Designing a Minibinder for a Cupin Domain from Pelobacter seleniigenes

A loop glutamate, flanked by two more glutamates, was the most distinctive residue of this site on a cupin domain-containing protein from Pelobacter seleniigenes. Beside this acidic patch lay a loop bearing prolines, a tyrosine, a histidine and a serine. All structures and binding outcomes described here were computed, not measured.

Target sequence: MNTNRLRDNQIVQVSPVKTRRIVHTDNLMMAIWDFSDGPWETPEPYHSHPQDQIVYLADGEVEFFIEEESCLLSAGDTVAVPGGLPHTVRLLTEKVRLVDTWTPLRQEFLES

Starting minibinder, 67 residues: QRRRRLRNVSEEELSAYARMLLAAMLAGASREARRRLKERLMAGMSPEQRDRFYSFVFLYRQENRRN

The two are predicted to dock like this:
């Protein structure tokens, strides 16, 4: 059984205000991101990848961008990002929890 | 190893192209018209250049709203 509990040592500190946890099978990956430095005036830099992605906003509020279009998300909302599309996020609240899922795996998140 | 053919797009060109898309957005261009414009502007860009292009579009839209 492969699990991530908040008290486990699987949390990666990306920066003082951002953490990541990863769980995956051979073909499906989930990341839980916790941010604590919102709100932001400017989104993170855009990024893209070949993997399909679904985002679930577990806590907080964000503006989510795909190419030049955007939408406002509140806790409980989802957005689908087909592979290859540039996207990013702007935090609207101090704290945000985003849950990303991808297929296939994001290899850069595996420490080999 | 086959290399992808990339157009050599400078930061100034990315910036200028982003302003062109923003102008179309402000003029109320349809999604289809914007798609055709994006195809022309981004032809040959790498994924990293496309990502930076959209970062410029956001930046200039934000600046336009403040002014």
């Amino acid at each position: 059984m492969n699990t991530n509990r908040l008290r486990d040592n699987q949390i990666v500190q990306v920066s003082p205000v951002k953490t990541r946890r990863i769980v995956h099978t051979d073909n499906l990956m989930m990341a839980i991101w916790d941010f604590s430095d919102g709100p932001w005036e400017t989104p993170e830099p855009y990024h893209s990848h070949p993997q399909d992605q679904i985002v679930y906003l577990a806590d907080g509020e964000v503006e989510f961008f795909i190419e030049e279009e955007s939408c406002l998300l509140s806790a409980g909302d989802t957005v689908a990002v087909p592979g290859g599309l540039p996207h990013t996020v702007r935090l609207l609240t101090e704290k945000v929890r985003l849950v990303d899922t991808w297929t296939p795996l994001r290899q850069e998140f595996l420490e080999s | 190893q086959r290399r992808r053919r990339l157009r050599n797009v400078s930061e100034e060109e990315l910036s200028a192209y982003a302003r062109m898309l923003l102008a179309a957005m402000l003029a109320g261009a349809s999604r289809e018209a914007r798609r055709r414009l994006k195809e022309r502007l981004m032809a040959g860009m790498s994924p990293e250049q496309r990502d930076r292009f959209y970062s410029f579009v956001f930046l200039y839209r934000q600046e336009n709203r403040r002014n």

The central glutamate was target E68, which all three binder helices approached. Each candidate carried one substitution and was compared with the working design, the best found up to that point. Below, target residues are labelled as such, and all others belong to the binder.

Candidate 1. S55L replaced a helix 3 serine that hydrogen-bonded to the backbone of target Y46. The score was essentially unchanged, and serine stayed. Leucine only grazed target P43 and Y46, and D51 lost its hydrogen bonds to target S48. New contacts from R50 to target S48 and P86 may have compensated.

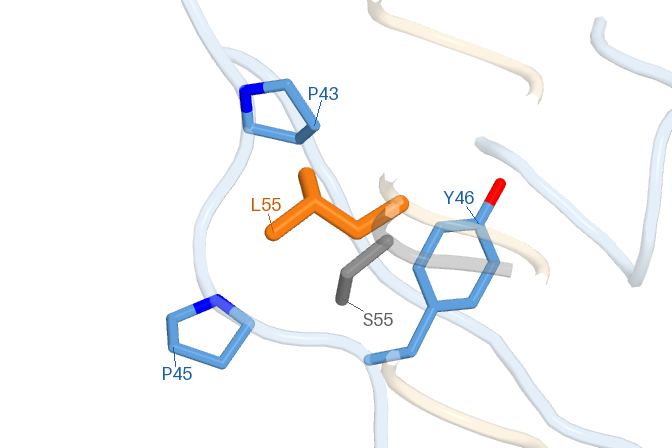
S55L is shown near target P43, P45 and Y46, with the old side chain gray, the new one orange and target residues blue. The close-ups each come from a single predicted structure, whose polar contacts are dashed; the text counts only contacts that most of the models share.

Candidate 2. L21V shortened a helix 1 leucine that rested against target E68. The modelled interaction became much weaker, and leucine was kept. Valine still touched that glutamate, but contacts shifted along helix 3, where D51 and S55 lost their hydrogen bonds despite gains by other residues. The shorter, β-branched side chain may have changed how the helices sat together.

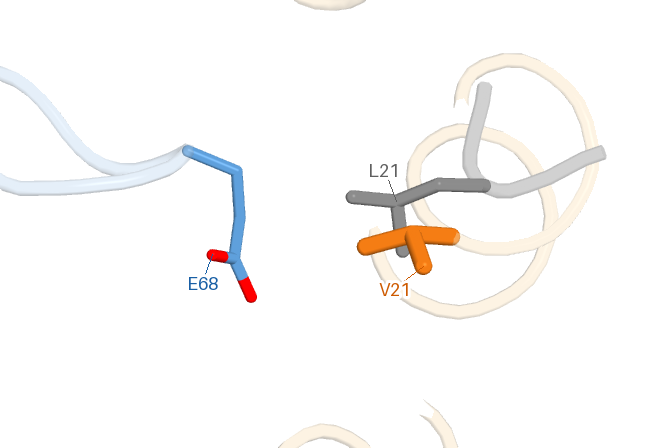
L21V is shown beside target E68.

Candidate 3. R34H exchanged a helix 2 arginine that formed salt bridges with target E68 and E69. This candidate was far inferior by the score and was dropped. Histidine offered only a hydrogen bond to target E68, while L21 lost its packing and R31 its salt bridge to target E69. Shorter and mostly neutral, histidine probably could not span the two carboxylates.

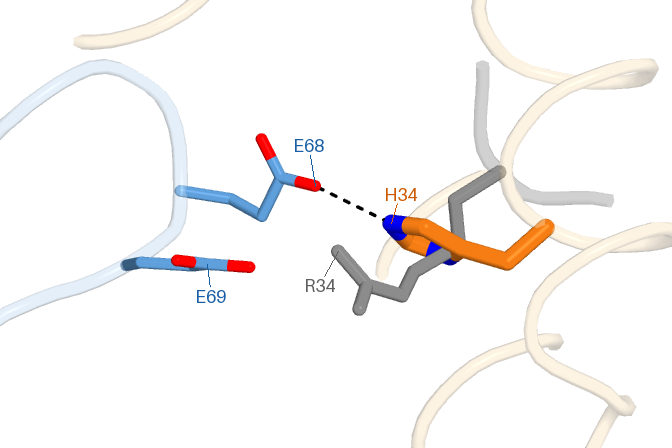
R34H is shown with target E68 and E69.

Candidate 4. K38Q altered a helix 2 lysine that paired with target E67 and E68 and also lay against the latter. The substitution was expected to hurt binding severely, so lysine remained. Glutamine made just a hydrogen bond to target E68, and the bond from S55 to target Y46 disappeared. A neutral amide was apparently a poor replacement for positive charge here.

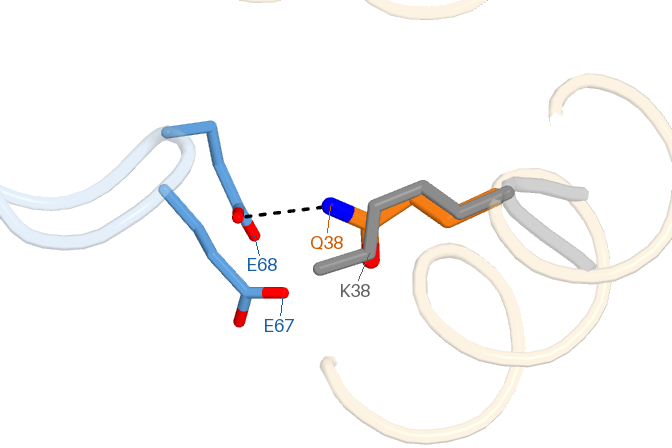
K38Q is shown with target E67 and E68.

Candidate 5. V57I enlarged a helix 3 valine that only brushed target E68. The modelled interaction weakened, and valine was retained. Isoleucine made no consistent contact with the target, and so marginal a change in contacts did not explain the result.

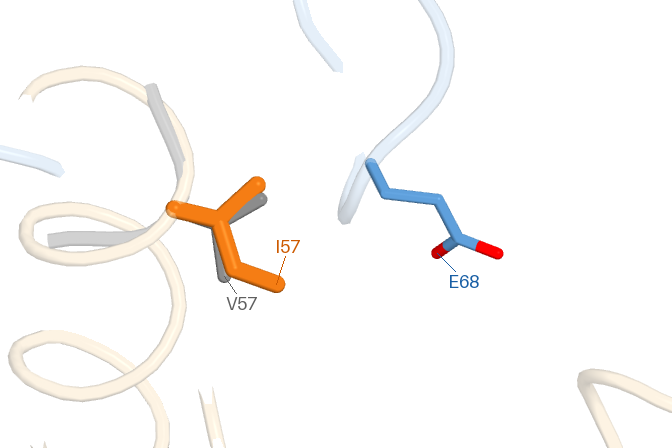
V57I is shown near target E68.

Candidate 6. S55N returned to the serine bonded to the backbone of target Y46. It proved superior by the score and became the working design. Asparagine preserved the hydrogen bond and added packing against target P45 and Y46. The combination probably mattered, since serine had supplied only the bond and leucine only a glancing touch.

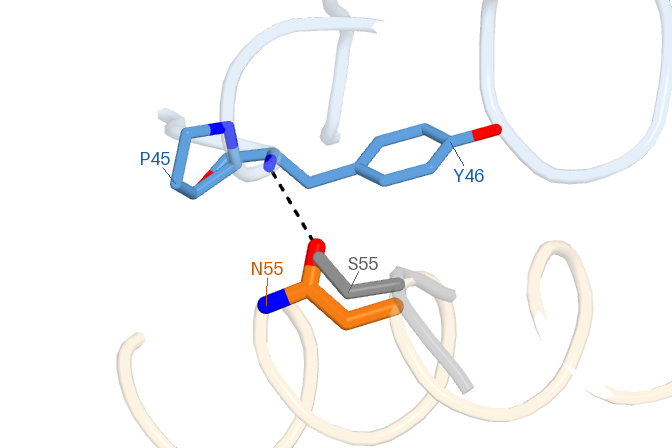
S55N is shown with target P45 and Y46.

Candidate 7. L21F put an aromatic ring in place of the leucine lying against target E68. No clear effect on binding was predicted, and leucine stayed. Phenylalanine made the same contact, although K38 no longer packed against that glutamate. Taken with the valine result, this suggested that the position needed at least leucine's reach but gained nothing from more bulk.

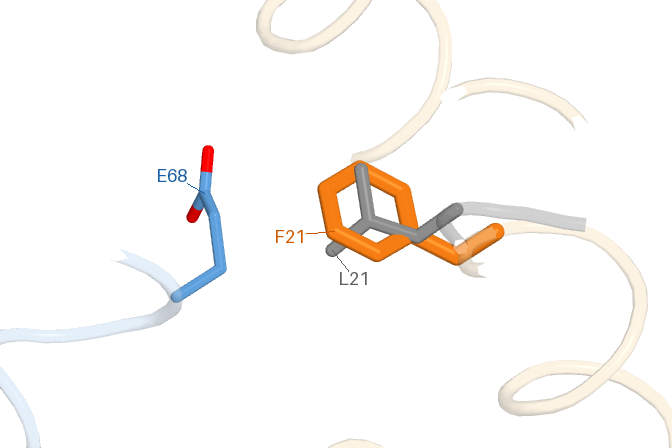
L21F is shown beside target E68.

Candidate 8. Y54H changed the helix 3 tyrosine nestled among target Y46, E67, E68 and P86. The candidate was inferior by the score and was set aside. Histidine lost touch with target E68 while retaining the other contacts. Its smaller, more polar ring probably filled the space less well.

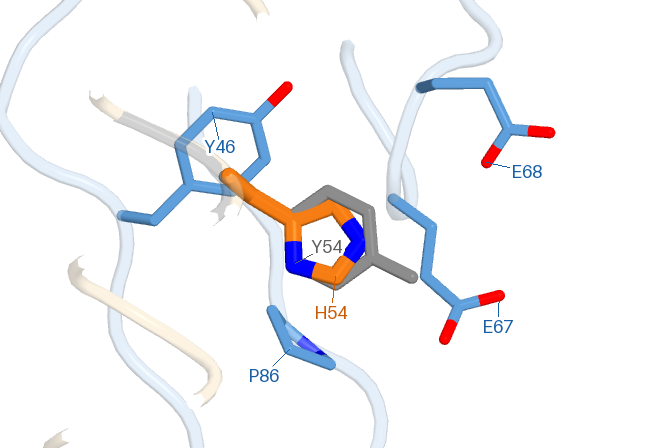
Y54H is shown among target Y46, E67, E68 and P86.

Candidate 9. Y54F removed the hydroxyl from that tyrosine, whose contacts with target Y46, E67, E68 and P86 were all packing. The modelled interaction grew stronger, and the working design now carried Y54F/S55N. Phenylalanine touched the same residues, so the contacts alone did not explain the gain. It may have avoided the cost of burying a hydroxyl that had no hydrogen-bond partner on the target.

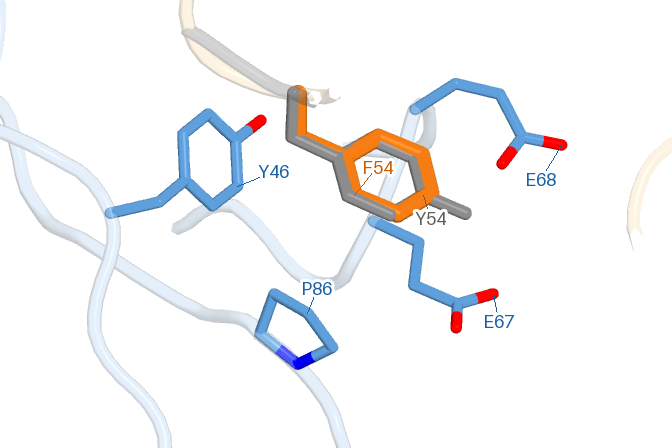
Y54F is shown among target Y46, E67, E68 and P86.

Candidate 10. F54D swapped the phenylalanine packed against target Y46, E67, E68 and P86 for aspartate. This was expected to hurt binding greatly, and phenylalanine was kept. No reliable bound arrangement emerged, so contacts could not be assigned. Losing the ring while placing a negative charge near the glutamates was the likely cause.

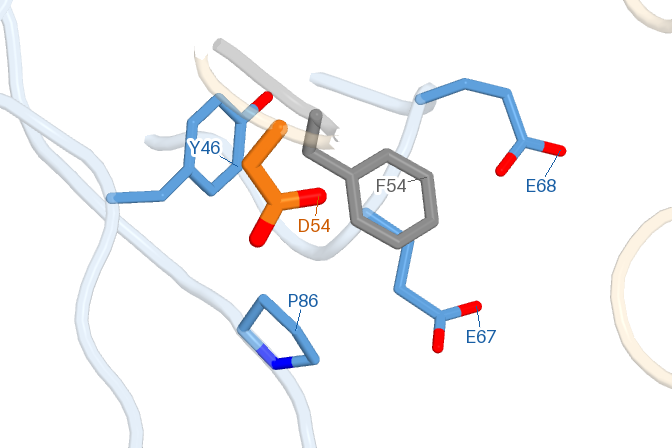
F54D is overlaid on the earlier design's pose, with target Y46, E67, E68 and P86.

Candidate 11. R34V revisited the arginine bridging target E68 and E69. The modelled interaction was weaker, so arginine remained. Valine scarcely reached target E68, although K38 gained packing against target E67. As with histidine, the loss of a long, positively charged side chain seemed responsible.

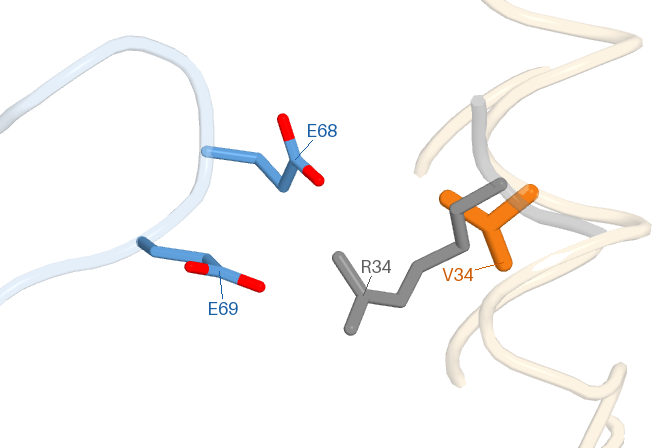
R34V is shown with target E68 and E69.

Candidate 12. R61K replaced a helix 3 arginine that hydrogen-bonded to the backbone of target E68. The candidate was level with the working design by the score and was not adopted. Lysine formed no lasting target contact, which suggested that this hydrogen bond contributed little.

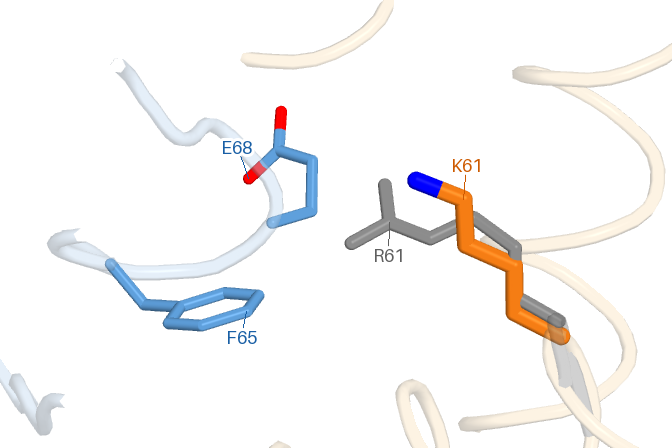
R61K is shown near target F65 and E68.

Candidate 13. D51T altered a helix 3 aspartate that packed against target Y46 and H47 and hydrogen-bonded to both the backbone and side chain of target S48. The substitution was expected to hurt binding and was discarded. Threonine extended the packing to target S48 and P86 but made no hydrogen bonds. Its hydroxyl apparently could not stand in for the carboxylate.

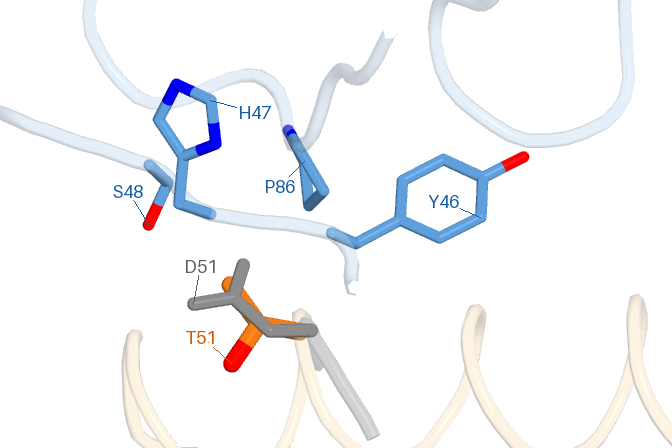
D51T is shown with target Y46, H47, S48 and P86.

Candidate 14. M25F exchanged a helix 1 methionine that leaned on target E68. By the score it was inferior, and methionine stayed. Phenylalanine still packed against the glutamate, leaving no obvious explanation in the contacts. A rigid ring may have fitted less easily than a flexible chain.

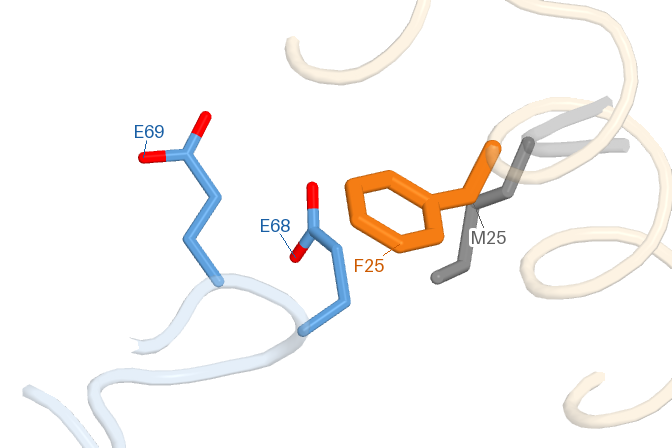
M25F is shown near target E68 and E69.

Candidate 15. D51V made a nonpolar replacement for the aspartate that touched target Y46 and H47 and bonded to target S48. The modelled interaction weakened, and aspartate was retained. Valine packed against the same residues as threonine and likewise formed no hydrogen bonds. Both results suggested that extra packing did not repay the lost polar contacts.

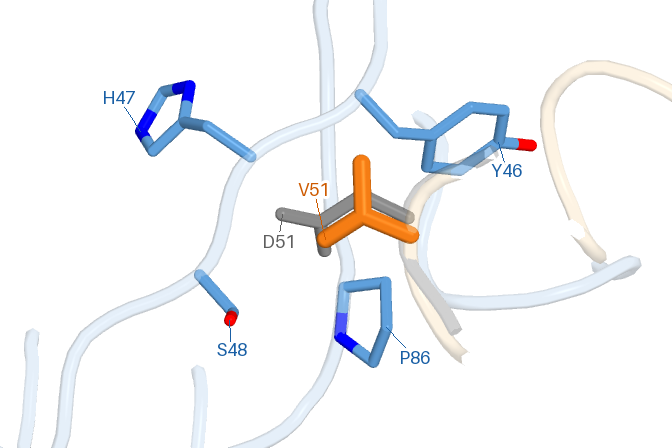
D51V is shown with target Y46, H47, S48 and P86.

Candidate 16. F58L replaced a helix 3 phenylalanine lying across target T42, P43 and F65. The modelled interaction held about steady, and the working design was unchanged. Leucine kept target P43 and F65 and traded target T42 for Y46. Hydrophobic coverage seemed to matter more here than aromaticity.

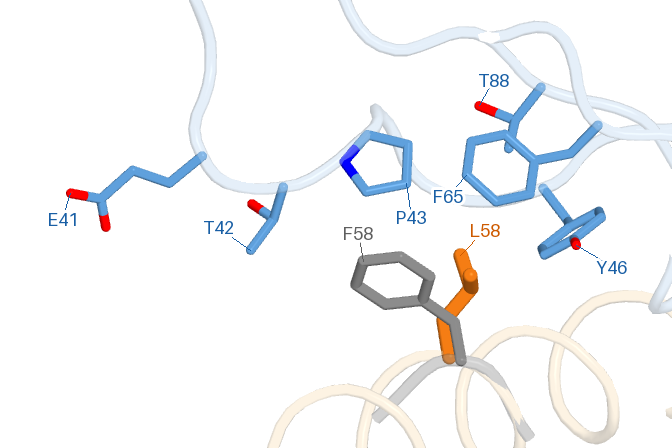
F58L is shown with target E41, T42, P43, Y46, F65 and T88.

Candidate 17. R31K changed a helix 2 arginine that formed a salt bridge with target E69. It was expected neither to help nor to hurt, and arginine stayed. Lysine kept the charge but made only faint contact with that glutamate, implying that a close salt bridge was dispensable here.

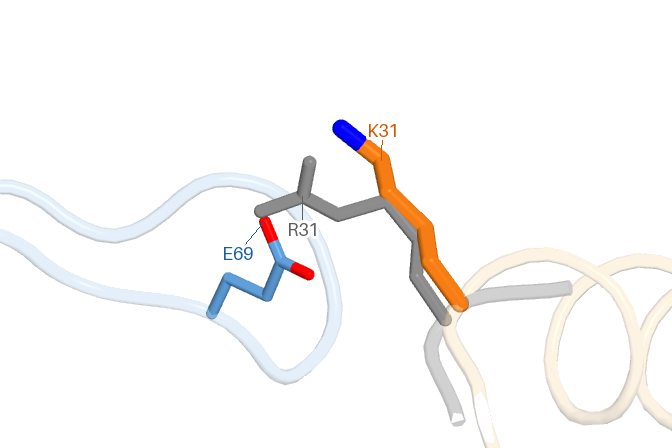
R31K is shown near target E69.

The best design overall was candidate 9, carrying Y54F/S55N. It was far superior to the start by the score, and its interface was predicted with confidence.

Final sequence: QRRRRLRNVSEEELSAYARMLLAAMLAGASREARRRLKERLMAGMSPEQRDRFFNFVFLYRQENRRN

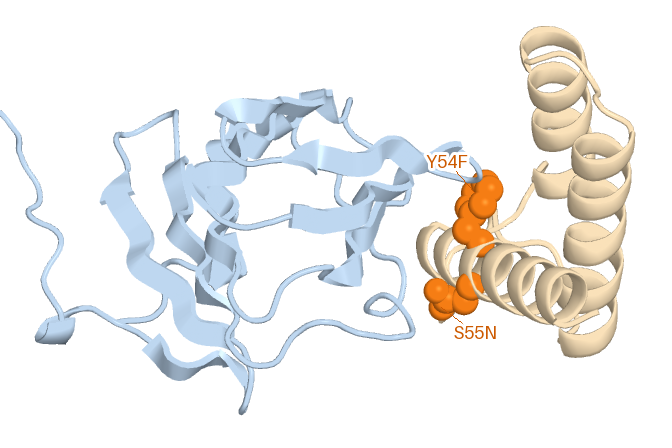
The final complex is shown with the target pale blue, the binder pale orange and the side chains that differ from the start as orange spheres.

Against target E67, E68 and E69, the predictions favored long, positively charged side chains, especially R34 and K38. Around target E68 they also favored leucine or phenylalanine at binder position 21, methionine over phenylalanine at 25, and valine over isoleucine at 57. Along helix 3 they favored phenylalanine at 54 between the glutamates and target Y46 and P86, asparagine at 55 to bond to and pack against target Y46, and aspartate at 51 to bond to target S48. Position 58 accepted either phenylalanine or leucine, and positions 31 and 61 tolerated lysine. The changes to avoid, by these predictions, were neutralizing 34 or 38, shortening 21 to valine, trading the hydrogen bonds at 51 for packing, and placing a small polar or, especially, an acidic residue at 54.